Mutating a minibinder against a Staphylococcus DUF3168 domain-containing protein

The target, all or part of this protein: MSRHPLVRMYQLINSNDELVQLIKSKQKTKTDELPIFTFKIPETYQKTEYAPFIRLTVINLGNAVYRDNDSDHYLFSFAVETFAKSISEAYEISQKIISIFKTIDSKCFAQDLSEDEEFSLYNNMLSFRVLLNGKEQ

The starting binder, 86 residues long: SEEEIINEGLKLIFKAKNKELELMDEIEDMSDKEKIKAYKNLISYLKELIKEAKELKKEVDSEKLEVIIKDLKDFLKEIEEELKNQ

The binder meets the target with its first and third helices. The first runs from target Y45 and Y50, past the acidic D32 and E33, to the target's N-terminus. The third lies along the target stretch from K40 to E49. All structures and effects on binding here are computed estimates, untested by experiment.

Each candidate carries mutations in the binder and is compared with the reference, the best design up to that point.

In the first helix, L10 rests against target Y45 and Y50, and in the third, V67 touches target E43 and T44. Does L10A+V67W improve or worsen predicted binding? It worsens it. The model cannot place this binder reliably. Alanine may give up useful nonpolar surface, or tryptophan may crowd the interface, but the effects cannot be separated.

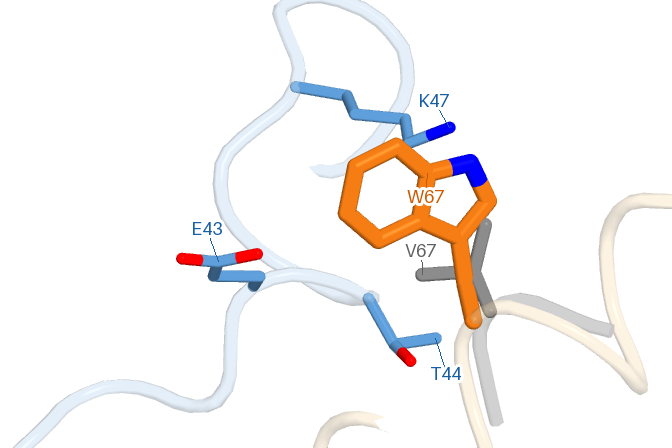
V67W near target E43, T44 and K47, with the old side chain gray, the new one orange and target residues blue. Each close-up shows one of several predicted models, with close polar atoms joined by dashes; some don't hold up in repeat predictions, and the text doesn't count them.

F14, midway along the first helix, lies against target E33, L34, F37 and Y45, while F75 in the third has no lasting contact. Is F14Y+F75Y a weaker or stronger partner? Stronger, by prediction, and it becomes the reference. Y14 keeps only target E33, Y75 grazes target K40, and binder D25 gains a hydrogen bond to the backbone of target H4. These contacts do not clearly explain the gain or single out either tyrosine.

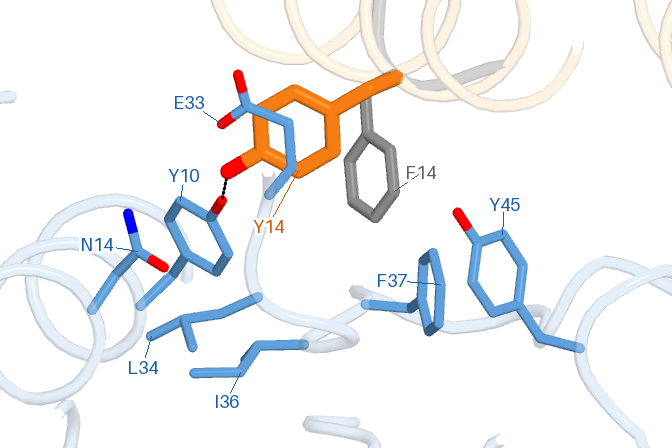
F14Y among target E33, L34, F37 and Y45.

In the first helix, L21 touches target V7 and Y10, and E28 has no regular partner. In the third, K70 forms a salt bridge with target E43. Would L21V+E28S+K70L be a stronger or weaker candidate? Much weaker, the model suggests, and no dependable complex emerges. Shortening a nonpolar contact and removing a charge pair are both plausible costs.

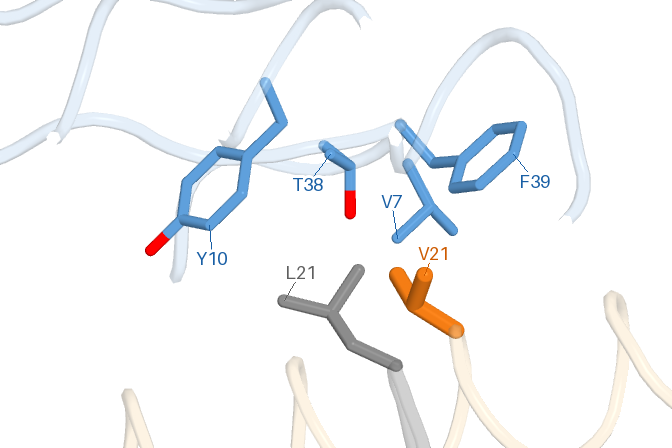
L21V beside target V7, Y10, T38 and F39.

Binder Y14 touches only target E33. Should Y14H be considered a downgrade from the reference? No, it is a large predicted upgrade, and it is carried forward. H14 sits against target E33, F37 and Y45 and hydrogen bonds to that tyrosine, although binder I13 loses touch with it. A compact ring with polar nitrogens probably suits this partly aromatic, partly acidic patch.

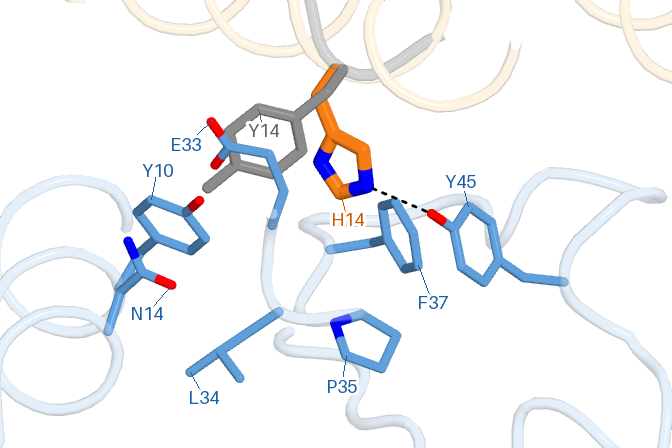
Y14H among target E33, F37 and Y45.

In the third helix, V67 touches target E43 and T44, and I68 meets target T44 through packing and a backbone hydrogen bond. Does V67T+I68F raise, lower or preserve modeled binding? It lowers it sharply. Both new residues keep the same neighbors, but the hydrogen bond goes and binder I13 leaves target T44, while binder K17 gains a bond to the backbone of target K40. Added polarity or bulk may fit poorly here.

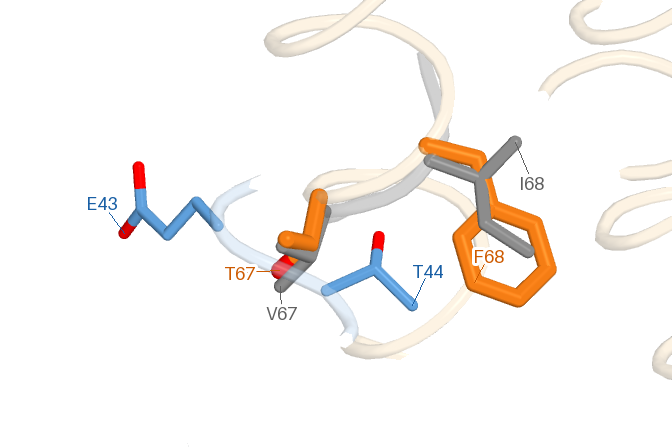
V67T+I68F beside target E43 and T44.

D74, in the third helix, holds its negative charge near that of target E43. Is D74S expected to be affinity-enhancing, affinity-reducing or neutral? About neutral, so the reference stands. S74 finds no consistent partner, and binder K70 settles against target E43. The repulsion apparently costs little.

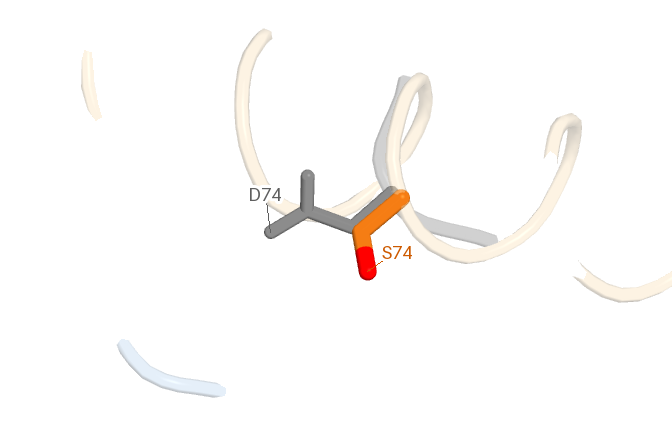
D74S, with no target residue close enough to be drawn.

Binder I68 contacts target T44. Nearby, D71 lies against target P42 and the like-charged E43, hydrogen bonding to the backbone of target E43 and T44 and to the T44 side chain. Does I68P+D71V improve or worsen predicted binding? It worsens it greatly, leaving the binder's placement uncertain. Proline may distort the third helix, and valine cannot supply aspartate's hydrogen bonds. Either could be responsible.

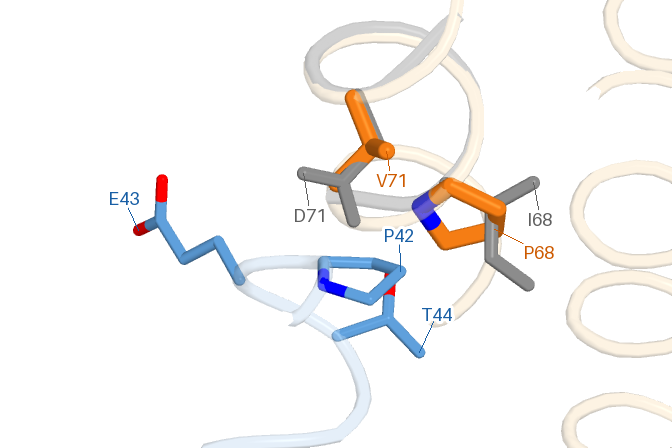
I68P+D71V laid onto the earlier design's pose, near target P42, E43 and T44.

In the reference, neither N7 in the first helix nor L42 in the second holds a contact with the target, and D74 remains near target E43. Is N7Q+L42M+D74S a weaker or stronger partner? Stronger, it appears from the model, and all three mutations enter the reference. Q7 hydrogen bonds to the backbone of target K30, S74 bonds to target K40, and M42 has no target partner. Binder K17 gains a salt bridge to target E33 and hydrogen bonds to target Y10 and the I36 backbone. Since D74S alone is neutral, glutamine's longer reach may matter, but it is not tested separately.

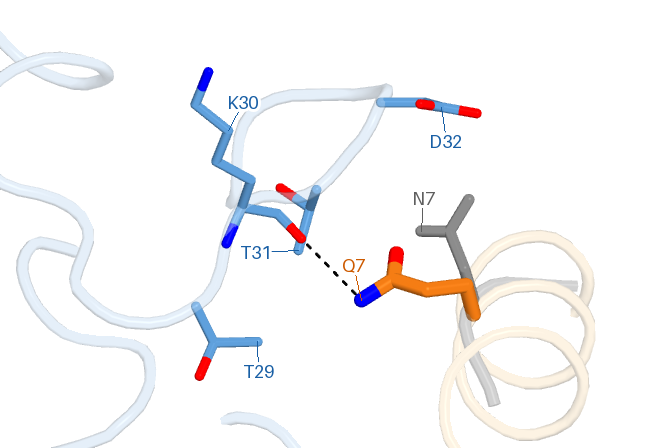
N7Q beside target T29, K30, T31 and D32.

Binder H14 nestles among target E33, F37 and Y45, and E78 in the third helix pairs with target K40. Would H14R+E78K be a stronger or weaker candidate? Far weaker, by prediction. R14 loses target Y45 but bonds to target Y10 and the L34 and I36 backbone. It also forms a salt bridge with target E33, while binder K17 and N18 lose their links to that residue. K78 has no partner, and binder Y75 leaves target K40. Arginine may displace useful neighbors, and lysine may be repelled by target K40.

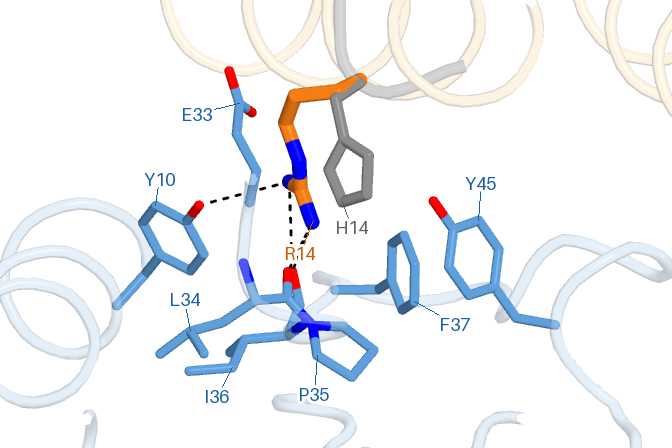
H14R among target Y10, E33, L34, I36, F37 and Y45.

Consider L10F, where the leucine touches target Y45 and Y50. Does it raise, lower or preserve computed binding? It lowers it. F10 keeps both tyrosines and adds target T31 and T44, but binder Q7 and K17 change partners, with K17 losing target Y10 and E33. The larger ring may nudge the first helix out of position, so extra contacts need not mean a better fit.

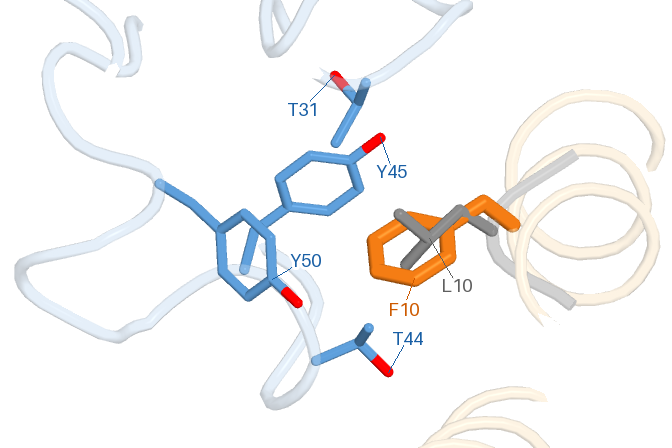
L10F among target T31, T44, Y45 and Y50.

H14P replaces the ring that touches target E33 and F37 and bonds to target Y45. Is it affinity-enhancing, affinity-reducing or neutral? Affinity-reducing, in the model. P14 retains only target E33, binder L10 loses both target tyrosines, and binder Q7 loses its hydrogen bond. Proline probably disturbs the helix as well as removing histidine's interactions.

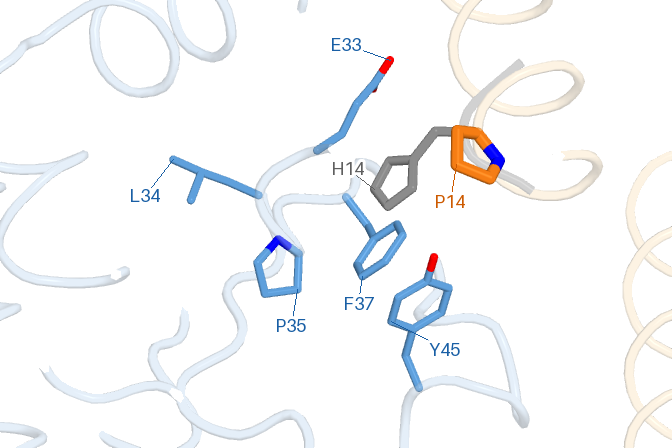
H14P near target E33, F37 and Y45.

Late in the first helix, D25 touches target S2 and V7 and hydrogen bonds to target S2 and the backbone of R3 and H4. Does D25L improve or worsen predicted binding? It worsens it. L25 keeps only the contact with target V7. The target's N-terminal backbone seems to need a hydrogen bond acceptor, which a leucine side chain lacks.

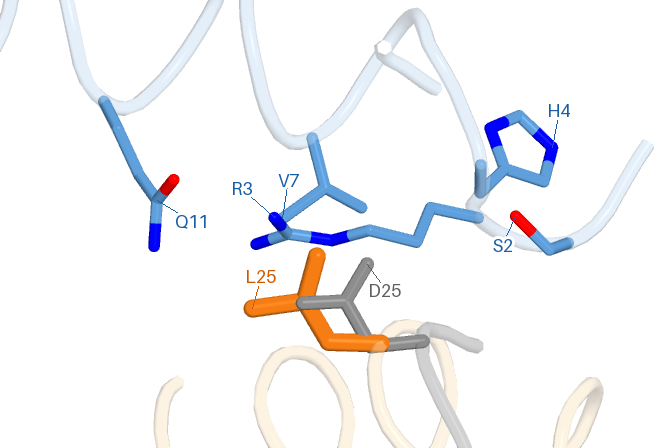
D25L beside target S2, R3, H4 and V7.

N18 in the first helix hydrogen bonds to target E33, and K64 in the third forms a salt bridge with target E49. Is N18R+K64M a weaker or stronger partner? Much weaker, as computed. R18 pairs with target E33, and M64 trades the salt bridge for contact with target Y50. Binder K17 loses its bonds to target Y10, E33 and I36 and turns to the target T38 backbone. Competition between neighboring positive charges, the lost charge pair, or both may explain the drop.

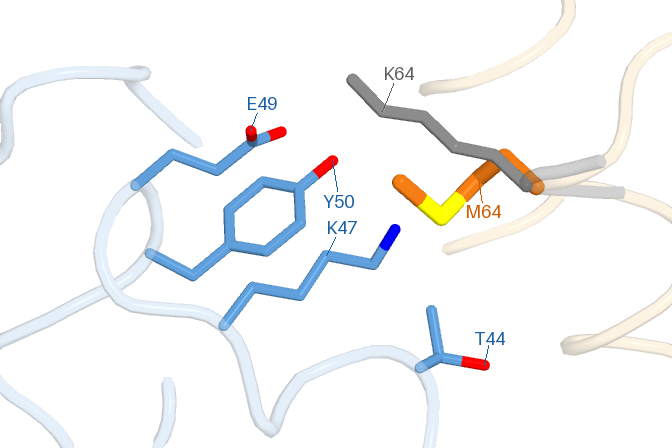
K64M near target T44, K47, E49 and Y50.

D25I changes the aspartate that bonds to target S2, R3 and H4. Would this be a stronger or weaker candidate? Far weaker, the prediction suggests. I25 touches target R3 and V7 but makes no hydrogen bonds. As with leucine, nonpolar contact seems a poor substitute, though the contacts do not explain why isoleucine costs more.

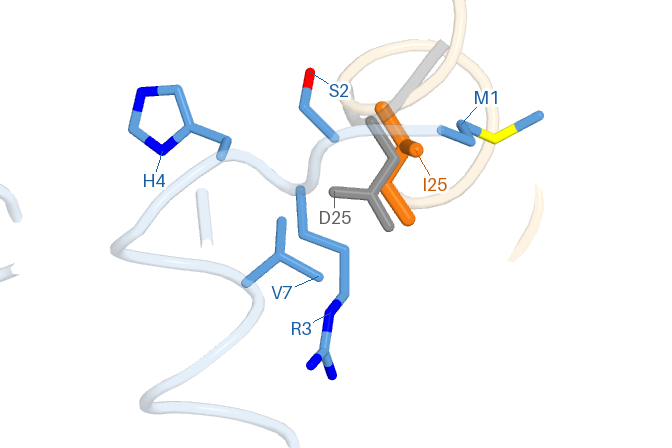
D25I beside target S2, R3, H4 and V7.

I13, in the first helix, now touches only target P42. Would I13L make a stronger or weaker candidate? Neither; predicted binding is about equivalent, and the reference keeps isoleucine. L13 also reaches target T44 and Y45, and binder E28 meets target R3, while binder K17 loses its bond to the target I36 backbone. Either aliphatic side chain seems to fit.

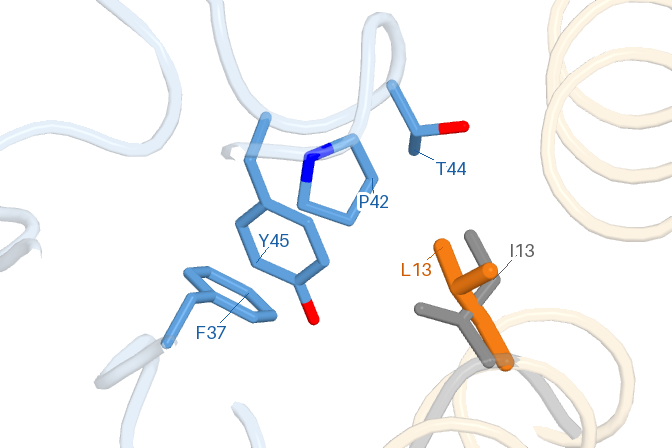
I13L among target F37, P42, T44 and Y45.

Binder Q7 bonds to the backbone of target K30, and binder H14 to target Y45. Should Q7E+H14Y be considered a downgrade from the reference? Yes, a large predicted downgrade. E7 has no stable contact. Y14 still touches target E33, F37 and Y45, but its hydrogen bond goes to the E33 backbone, and binder L10 loses target Y45. Histidine's earlier advantage over tyrosine points to position 14, though a negative charge near target D32 may also contribute.

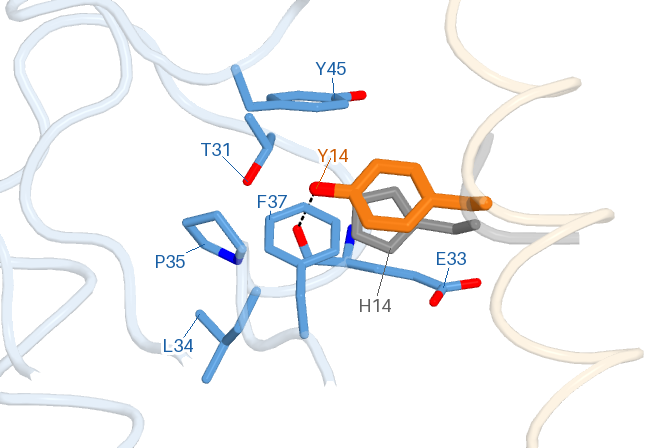
H14Y among target E33, F37 and Y45.

The best design overall is N7Q+F14H+L42M+D74S+F75Y. It has a confidently modeled interface and is predicted to bind far better than the starting binder.

Its sequence: SEEEIIQEGLKLIHKAKNKELELMDEIEDMSDKEKIKAYKNMISYLKELIKEAKELKKEVDSEKLEVIIKDLKSYLKEIEEELKNQ

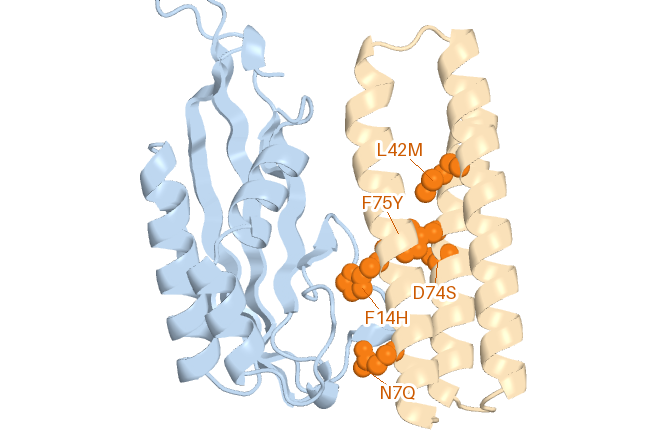
The whole final complex, with the target pale blue, the binder pale orange and side chains that differ from the start as orange spheres.

On the binder's first helix, the predictions most clearly favor histidine at 14, fitted among target E33, F37 and Y45, and aspartate at 25, bonded to the target's N-terminus. They prefer leucine to phenylalanine at 10 and accept isoleucine or leucine at 13. The favored model also has binder K17 linking target Y10, E33 and I36, and binder M24 against target H4, V7 and F39, although neither position is mutated.

Combined mutations give less direct support to binder Q7, N18 and L21. The same holds on the third helix for aliphatic residues at 67 and 68, a hydrogen-bonding aspartate at 71, tyrosine at 75, and the charges of K64, K70 and E78 opposite target E49, E43 and K40. The predictions argue against proline in either contact helix and nonpolar replacements at 25. More tentatively, they disfavor bulky rings beside target T44, broken salt bridges, and arginines that compete with binder K17 for target E33.